# Meeting a Greasy Groove with Charged Edges: A Minibinder on an ABC Transporter ATPase

The site considered here poses a mixed chemical problem. Its helices offer a greasy surface of leucine, methionine and tryptophan, which favors burying nonpolar side chains. Around that surface stand lysines, a histidine and acidic residues, each of which calls for a partner of suitable charge. Beside it runs a loop whose exposed backbone can hydrogen-bond with a well-placed polar side chain. A binder has to satisfy all three at once.

The target is the ATP-binding protein of an iron compound ABC transporter from Lactobacillaceae, a family of proteins that use ATP to power transport across membranes. The binder is a 63-residue minibinder. Every structure and every effect described below is computed, read from predicted complexes and judged at the binding interface; none has been measured.

Target sequence: MLKASQIDFSYGSKQLFNQFSLSLQEHQITTLIGPNGSGKSTLFRLLTRAIRPSAGTITLDGQDIWQLAAKDFAKKVAIVHQQNQLYDQITVKELVKMGRLPYHSLMGDEENGSARLQQIMQELEIADLADKFIAQLSGGQQQRVWLATALAQEPEYLFLDEPTTYLDLHFQYRFLDLVKKLNRKQNLTICMILHDLNQALQYSNQVILLNQGMIQKQGRPEEVITAQAIRQNFGIDCEMIETEQGKVLLMAGSEAK

Starting binder sequence: MLTKDELYDEAMSLLEFFLLNDFGFPPDGKITREEIEEAFDDPDLDPEFYKLLKKYKKLLEEQ

Predicted complex (target, then binder):
């Protein structure tokens, strides 16, 4: 289990986390929501070992993640970033193959690597793009290629940092549908940051509402995403509506009252 | 067509990405351009990743 235990973190003199603790429920989709500046992206960077806490520990199965070899950590935890570098000279196959780097021991005799990469690319509907340069793809296709690269690591934990923000609406839902399928079929533990609260309602098993470096509420989506909680934490006037498809949050404006 | 500087920067960006994710570098989550450039010629670099960098080295020589 991945846990943050009483961690501190500051950007210079500005303290963001003070004695902060969190554990992710295994095999579930957990979505982080909260206003800008709440600490969501920083928490992702802490949990994925991109930055070190100034105090406290982050453990994976009881072991401090900073005590693990990087290749051992990369076999457990993978991340898809909000914006990924665009490479003009890299094909889809070349990039996805680099997700296998943690498994390359001294002379790369990983028996099933090629077959696994092909299976991943088929599942993400990019197998026919394998020889194309990534720069030639649509934004939605590029995001699936980066997801495939992360999946090539064969992680137990998959982190998705605002994976839909720069996609058009069709590709946003197509990507989230793939994420939900991966969680169900491969029993992955998934943690993502979403700004669309209705997407968080629809695609999450658990939601964490973060504000000012503190967990304001956590639990099932319908328990966390309420008109009251959203008004209090986002300053948005809103109302929860029951539909045949489930609960929907209707946004009424930025001035509560 | 990329310029020589653009090709070099792309190679450094690719190397930075994989160093941060796959080689346990750096311990504090921040890597300098100098550290990336030193890794470009590192003989201990993973052979499969080195093949990809060799592509960039060839393109840079063709400029």
């Amino acid at each position: 289990m991945l846990k943050a235990s009483q961690i501190d973190f500051s950007y210079g003199s500005k303290q963001l986390f003070n004695q902060f603790s969190l554990s992710l429920q295994e095999h579930q989709i957990t979505t982080l929501i909260g206003p800008n500046g709440s600490g969501k992206s920083t928490l992702f960077r802490l949990l994925t070992r991109a930055i070190r806490p100034s105090a406290g520990t982050i453990t994976l199965d009881g072991q401090d993640i900073w005590q693990l070899a990087a290749k051992d950590f990369a076999k457990k935890v993978a991340i898809v970033h909000q914006q990924n570098q665009l490479y003009d000279q890299i094909t889809v196959k070349e990039l996805v193959k680099m997700g296998r780097l943690p498994y390359h021991s001294l002379m790369g005799d990983e028996e099933n690597g090629s077959a696994r990469l092909q299976q991943i690319m088929q599942e993400l509907e990019i197998a026919d793009l394998a020889d194309k340069f990534i720069a030639q793809l649509s934004g939605g296709q590029q995001q699936r290629v980066w997801l495939a690269t992360a999946l090539a690591q064969e992680p137990e934990y998959l982190f998705l940092d605002e994976p839909t923000t720069y996609l058009d609406l069709h590709f946003q839902y197509r990507f989230l549908d793939l994420v939900k399928k991966l969680n169900r079929k491969q029993n992955l533990t998934i943690c993502m940051i979403l700004h669309d609260l209705n997407q968080a309602l629809q695609y999450s098993n658990q939601v964490i509402l973060l504000n000012q470096g503190m967990i304001q509420k956590q639990g099932r989506p319908e328990e966390v995403i309420t008109a009251q909680a959203i008004r209090q934490n986002f300053g948005i006037d809103c109302e929860m509506i029951e539909t045949e498809q489930g609960k929907v949050l209707l946004m009424a404006g930025s001035e509560a009252k | 067509m990329l310029t020589k500087d653009e090709l070099y920067d792309e190679a450094m960006s690719l190397l930075e990405f994989f160093l941060l994710n796959d080689f346990g570098f750096p311990p504090d989550g921040k890597i300098t351009r100098e550290e990336i450039e030193e890794a470009f010629d590192d003989p201990d670099l993973d052979p499969e990743f080195y093949k990809l960098l060799k592509k960039y080295k060839k393109l840079l020589e063709e400029q």

In the starting model, the binder's helices 1 and 3 do most of the work. From helix 1, F17 and F18 reach the target's W146, L95, M98 and L101, while L14 and E10 meet Y87 on the loop. From helix 3, K55 pairs with the target's E94 and E48 with K97. Each round below tests one or more swaps on the best design so far.

## Round 1: D46E

The swap D46E is made in the loop just before the binder's helix 3. It is predicted to be tolerated, with no real change, and the best design so far stays as it was. D46 rests against the target's L101 and H104 and hydrogen-bonds to H104. The position of E46 is not predicted reliably enough to read its contacts. Glutamate is longer but keeps the negative charge, which may be why little changes.

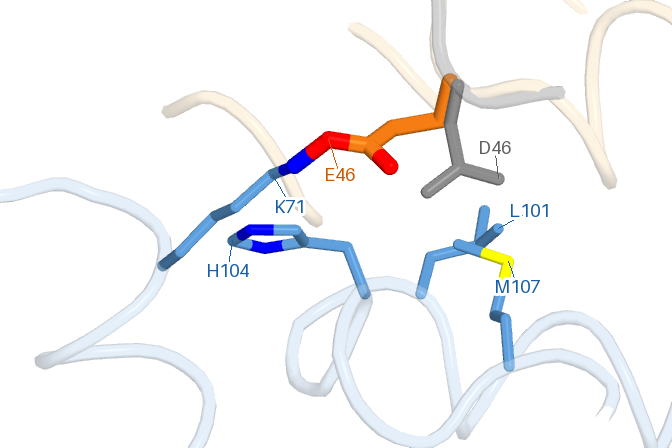
Close-up of D46E, with the old side chain in gray, the new one in orange and target residues K71, L101, H104 and M107 in blue. Throughout, dashed lines are the polar contacts of just the one model drawn; a bond that most other predictions lack is treated as absent in the text.

## Round 2: K55R

K55R exchanges one positive side chain for another on helix 3. Predicted affinity is about the same, so the swap is not carried forward. K55 hydrogen-bonds to the backbone of the target's Q89 and forms a salt bridge with E94. The model gives no dependable placement for R55, but arginine's retained positive charge plausibly explains the tolerance.

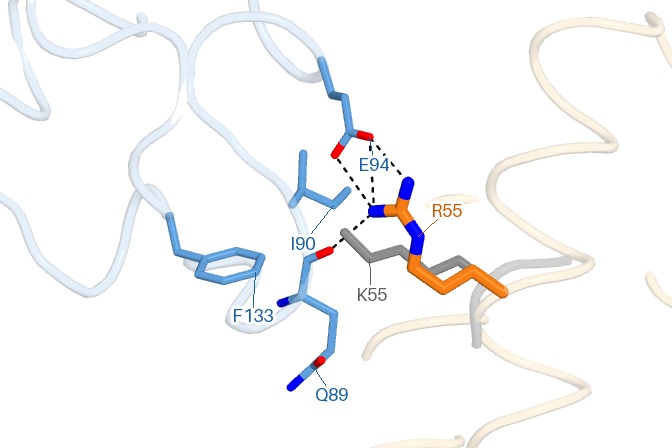
Close-up of K55R beside target residues Q89, I90, E94 and F133.

## Round 3: E10Q + N21L + L52V

Three swaps arrive together: E10Q and N21L on helix 1, and L52V on helix 3. The set is predicted to be advantageous and becomes the best design so far.

E10 hydrogen-bonds to the loop backbone at D88 and Q89, yet its negative charge sits close to that of D88. Q10 bonds to the backbone of L86 and D88 and also to the D88 side chain. L21 grazes a wider set of target residues than N21 did, including M98 and L101, while V52 keeps I90 and E94 but gives up M98. Elsewhere, the binder's D22 gains a salt bridge with K71. Removing the like charge at position 10 may help, but the three swaps are not separated.

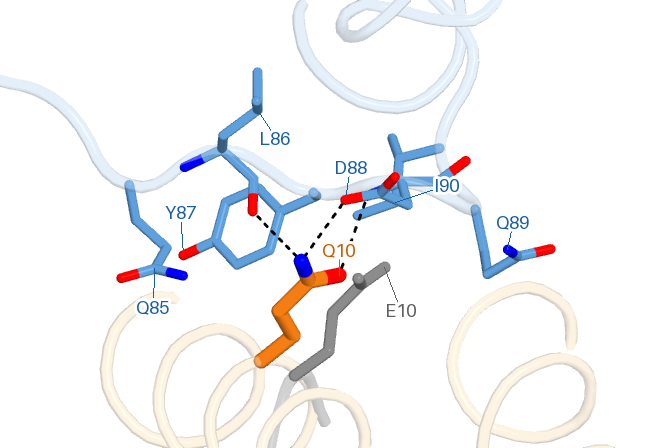
Close-up of E10Q beside target residues Q85, L86, Y87, D88, Q89 and I90.

## Round 4: K55R

K55R returns, now on the improved background. This time predicted affinity increases, and R55 is carried forward. It keeps the bond to the Q89 backbone and the salt bridge with E94, and adds contact with the target's F133. Elsewhere, L21 settles against L101 and D22 gains a hydrogen bond to H104. Arginine's larger side chain probably accounts for the reach to F133. Since the same swap was neutral in round 2, its value seems to depend on the surrounding design.

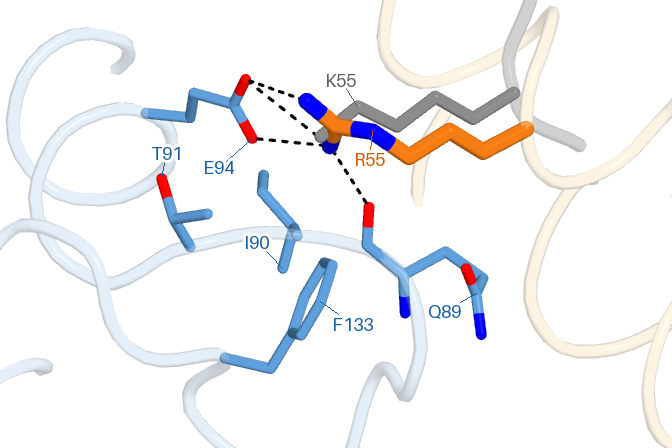
Close-up of K55R beside target residues Q89, I90, T91, E94 and F133.

## Round 5: L14T

L14T puts a small polar side chain in the middle of helix 1. It is predicted to be severely damaging and is dropped. L14 nestles among the target's Y87, I90 and M98; T14 keeps only Y87. Neighboring contacts go too, including Q10's hydrogen bond to D88. The swap stands alone, so the loss belongs to it: threonine is probably too small and too polar to fill this greasy spot.

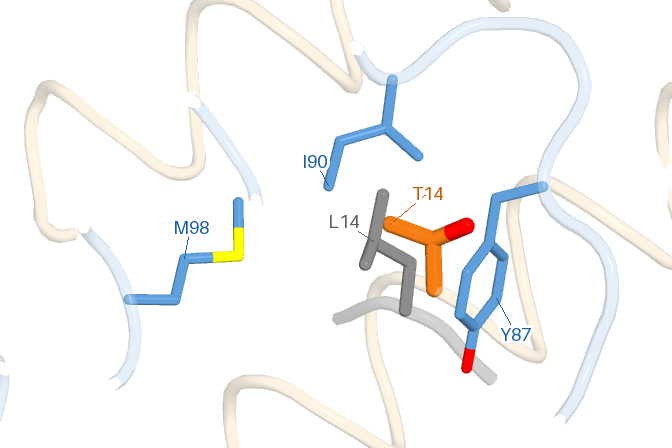
Close-up of L14T beside target residues Y87, I90 and M98.

## Round 6: Q10Y + L14V

Two helix 1 positions change, Q10Y and L14V. Predicted affinity is far lower, and the best design so far is kept. Q10 holds the D88 region through several hydrogen bonds, and L14 fills the space by Y87, I90 and M98. Neither new side chain is placed dependably. Valine is smaller than leucine and may fill that space poorly, but tyrosine's bulk at position 10 could equally be at fault.

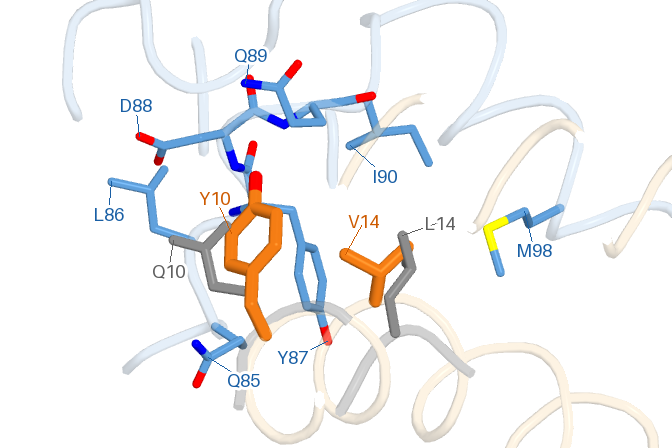
Close-up of Q10Y and L14V, with the variant laid onto the earlier design's pose, beside target residues Q85, L86, Y87, D88, Q89, I90 and M98.

## Round 7: E48D

On helix 3, E48D shortens an acidic side chain. The swap is predicted to be tolerated, with no gain to carry forward. E48 lies against the target's K97 and forms a salt bridge with it. D48 keeps the salt bridge but loses the closer packing. Preserving the negative charge is the likely reason that so little changes.

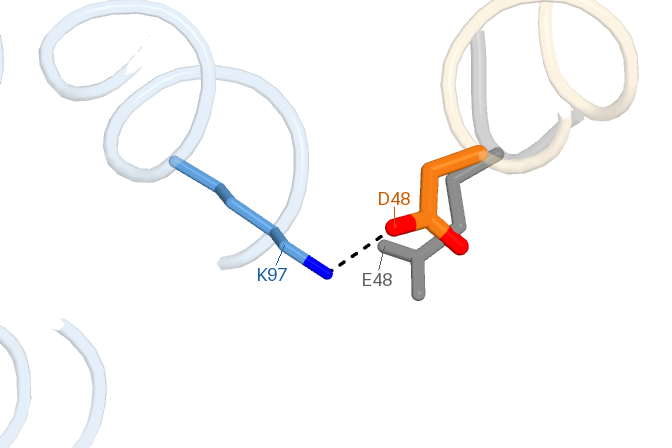
Close-up of E48D beside target residue K97.

## Round 8: L2K + F17N + Y56N

This round combines L2K near the start of the chain, F17N on helix 1 and Y56N on helix 3. Together they are predicted to be severely damaging, and none is kept. L2 touches D88; F17 lies against M98, W146 and T149; Y56 rests on Q89 and hydrogen-bonds to the backbone of D88 and Q89. No reliable contacts can be read for the replacements. Trading F17's aromatic ring for polar asparagine is a plausible cause, though the blame cannot be divided.

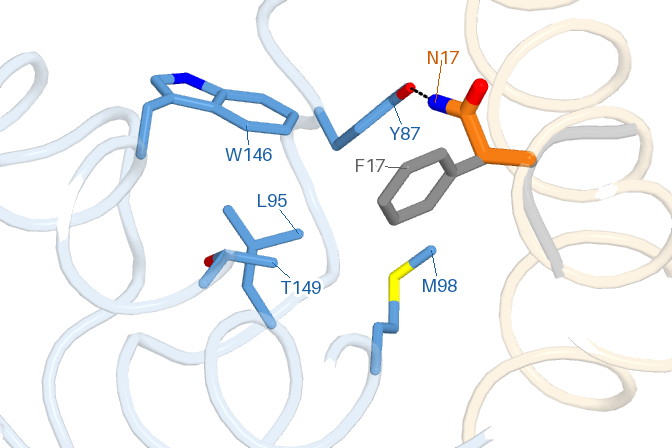
Close-up of F17N beside target residues Y87, L95, M98, W146 and T149.

## Round 9: F18Y + F23P

F18Y falls on helix 1 and F23P in the loop after it. Predicted affinity is higher, and both swaps join the best design so far. The contacts do not explain why. F18 touches M98 and L101, while Y18 keeps only L101. Position 23 has no steady target contact before or after, and D22 loses a backbone hydrogen bond to K71. The gain belongs to the pair, not to either swap.

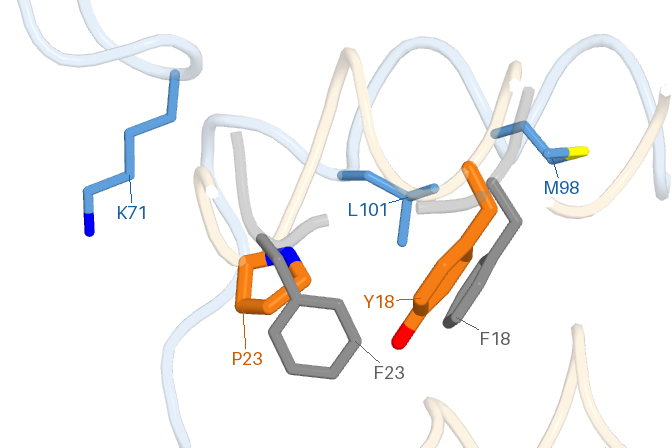
Close-up of F18Y and F23P beside target residues K71, M98 and L101.

## Round 10: L14K + F17Y

Two greasy helix 1 positions change, L14K and F17Y. The pair is predicted to be severely damaging, so the best design so far stands. L14 sits among Y87, I90 and M98, and F17 against M98, W146 and T149; the new side chains have no dependable placement. A charged lysine is a poor match for the nonpolar surroundings of position 14, which may explain much of the loss. The effect of F17Y remains unseparated.

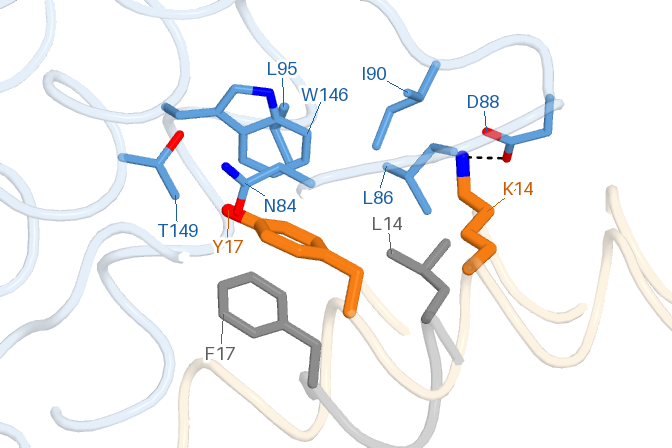
Close-up of L14K and F17Y beside target residues N84, L86, D88, I90, L95, W146 and T149.

## Round 11: L21F + D46H + L59I

The swaps are L21F at the end of helix 1, D46H before helix 3 and L59I on helix 3. Predicted affinity decreases, and the set is discarded. F21 gains contact with A70, K71 and A74, keeps L101 and P102, and leaves Q153. I59 still rests on Q89. H46, however, gives up L101 and H104 and only brushes M107, while the unchanged F17 loses W146 and T149. Losing the negative charge that faced H104 may contribute, but the cause is shared among three swaps.

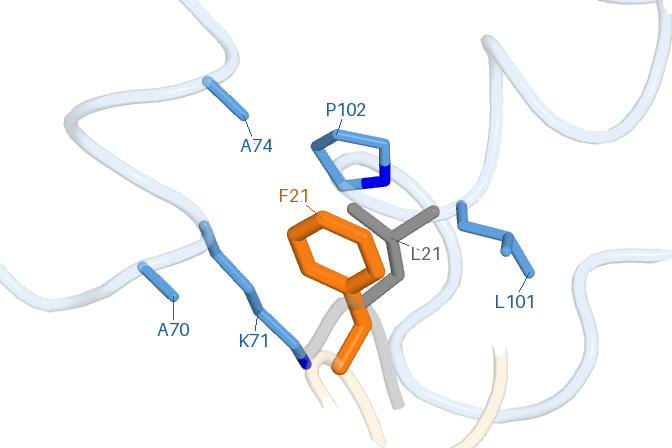
Close-up of L21F, with the old binder laid onto the new pose, beside target residues A70, K71, A74, L101 and P102.

## Round 12: F17M + R55L + L59Y

F17M on helix 1 is joined by R55L and L59Y on helix 3. The trio is predicted to be severely damaging and goes no further. F17 meets M98, W146 and T149; R55 bonds to the Q89 backbone, touches F133 and pairs with E94; L59 rests on Q89. The new contacts cannot be read with confidence. Uncharged leucine cannot form R55's salt bridge with E94, a likely part of the loss, though not one isolated here.

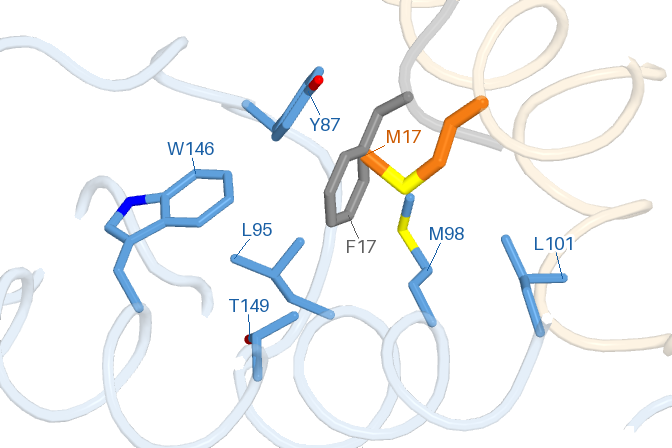
Close-up of F17M beside target residues Y87, L95, M98, L101, W146 and T149.

## Round 13: L20F + E48L + F49M

Here L20F on helix 1 comes with E48L and F49M on helix 3. Predicted affinity falls sharply, and the best design so far is unchanged. L20 only skims A70 and A74, E48 lies against K97, and F49 covers M98. The replacements have no trustworthy placement. Leucine offers K97 no negative charge, which may matter, but the three effects remain entangled.

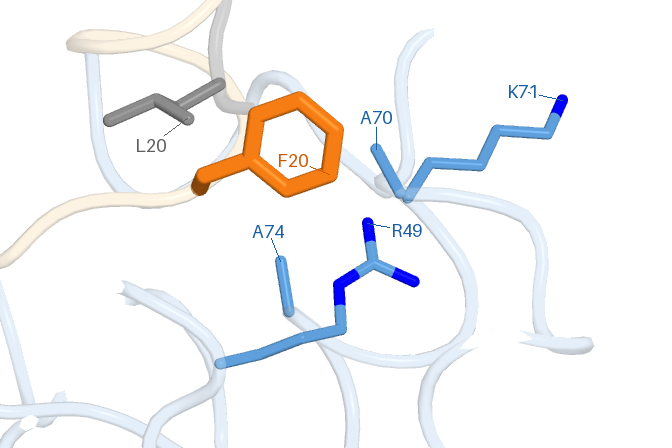
Close-up of L20F, with the variant laid onto the earlier design's pose, beside target residues R49, A70, K71 and A74.

## Round 14: F25P

F25P changes a single residue in the loop after helix 1. It is predicted to be advantageous and is carried forward. F25 has no steady contact with the target, and P25 merely grazes A70. Elsewhere, F17 gains L95, and the backbone of P27 gains a hydrogen bond to the target's R52. These additions accompany the improvement, but the contacts at position 25 itself do not explain it.

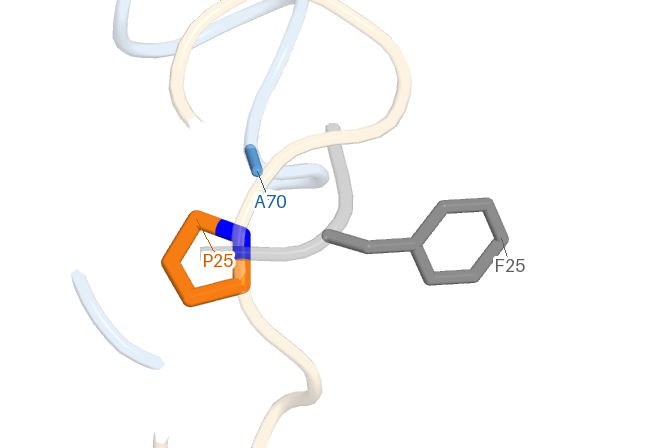
Close-up of F25P, with the old binder laid onto the new pose, beside target residue A70.

## Round 15: L2R + D22K

Both swaps, L2R near the chain start and D22K in the loop after helix 1, bring in positive charge. Predicted affinity is lower, and neither is kept. R2 stays against D88 and adds a salt bridge. D22, by contrast, pairs with K71, hydrogen-bonds to H104 and touches L101, whereas K22 only skims K71 and L101. P23 gains S105, but Y18 loses M98 and P27 loses its bond to R52. Placing lysine near K71 sets like charges together, a probable source of the trouble.

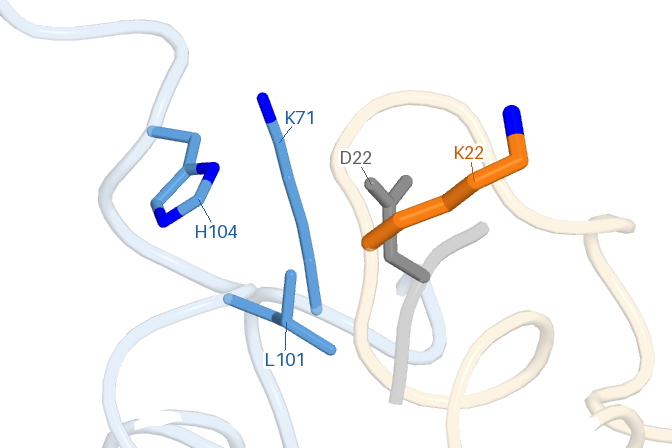
Close-up of D22K beside target residues K71, L101 and H104.

## Round 16: L2R + L20V + L45V

L2R appears again, now with L20V on helix 1 and L45V in the loop before helix 3. The combination is predicted to be damaging and is set aside. R2 again forms a salt bridge with D88. V20 grazes A70, and position 45 has no steady contact either way. D22 loses L101, and P27 loses its bond to R52. The contacts do not show which swap causes the decline, only that the added salt bridge does not prevent it.

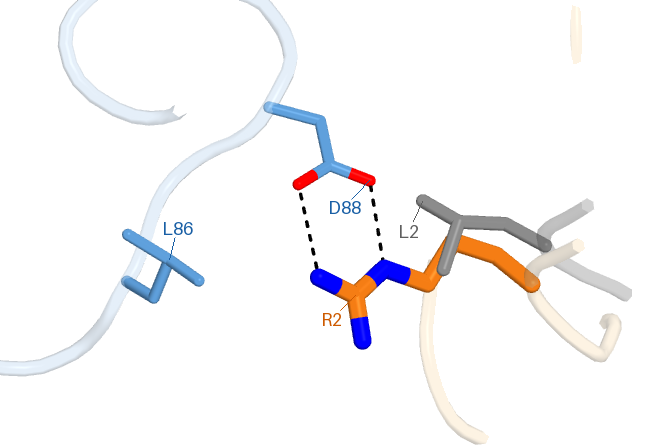
Close-up of L2R beside target residues L86 and D88.

## Round 17: D22K

D22K is now tested alone. Predicted affinity again decreases, and D22 stays. The salt bridge with K71 and the hydrogen bond to H104 disappear, leaving K22 a faint touch on L101; P27's bond to R52 is lost as well. With no other swap present, the penalty belongs to D22K. The likely reason is the reversal of charge beside K71.

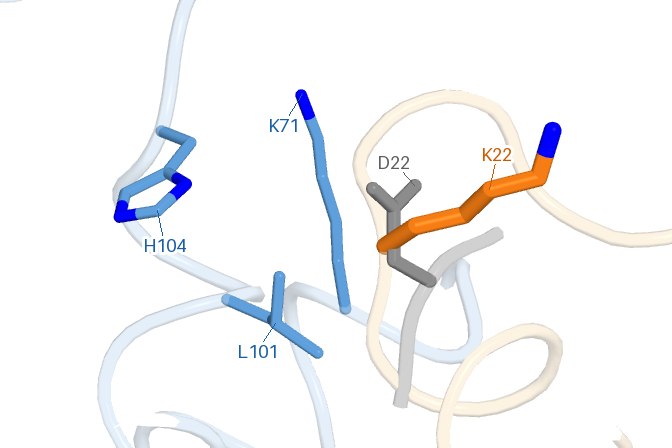
Close-up of D22K beside target residues K71, L101 and H104.

## Round 18: F17I + L59A

F17I trims the large ring on helix 1, and L59A shortens a side chain on helix 3. The pair is predicted to be tolerated, with affinity about the same, so the best design so far remains. I17 keeps M98 and W146 but gives up L95 and T149; A59 barely meets Q89. Isoleucine is still nonpolar, which may be enough to hold the greasy contact.

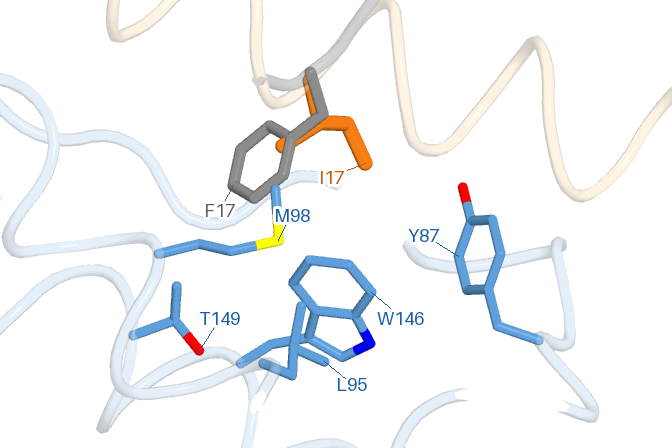
Close-up of F17I beside target residues Y87, L95, M98, W146 and T149.

## The best design overall

The design from round 14 is the best overall, and its predicted affinity is far higher than that of the start. It carries E10Q, N21L, L52V, K55R, F18Y, F23P and F25P.

Final binder sequence: MLTKDELYDQAMSLLEFYLLLDPGPPPDGKITREEIEEAFDDPDLDPEFYKVLKRYKKLLEEQ

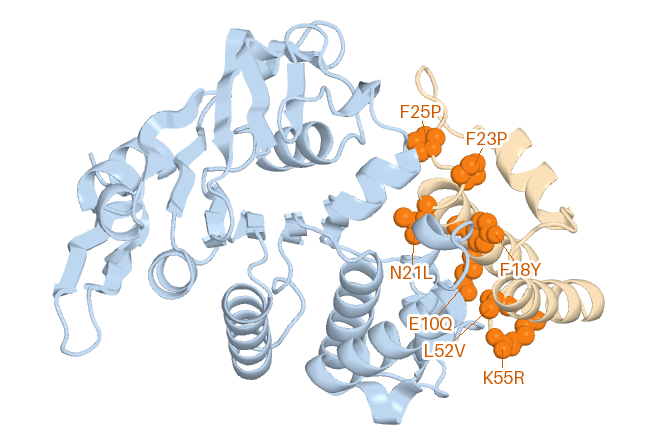
The whole final complex, with the target in pale blue, the binder in pale orange and the side chains that differ from the start as orange spheres.

## What this target wants from a binder

The predictions favor a nonpolar core on helix 1. Position 14 is the clearest case: leucine fits among Y87, I90 and M98, and threonine alone is severely damaging. Valine and lysine also fail there, though each in company. Position 17 wants a nonpolar side chain against M98 and W146. Phenylalanine serves well and isoleucine is tolerated alongside L59A; asparagine, tyrosine and methionine appear only in failing combinations, so their own effects stay uncertain.

Charge should complement the target's edges. Position 22 needs a negative side chain for K71 and H104, and lysine there is damaging even alone. Position 48 suits an acid facing K97, with aspartate tolerated. Position 46 accepts aspartate or glutamate near H104. Position 55 needs a positive side chain for E94, and arginine is favored over lysine once the round 3 swaps are in place.

Along the loop, glutamine at position 10 offers hydrogen bonds without adding negative charge beside D88, though its benefit was never isolated. A salt bridge from position 2 to D88 has not improved any design that carried it. In the loop after helix 1, proline at position 25 is favored, and proline at 23 is favored together with Y18, for reasons the contacts leave open.

The predictions therefore advise against polar or charged residues at position 14, positive charge beside K71, and the loss of the charged partners facing K97 and E94, with the last two warnings resting on combined swaps.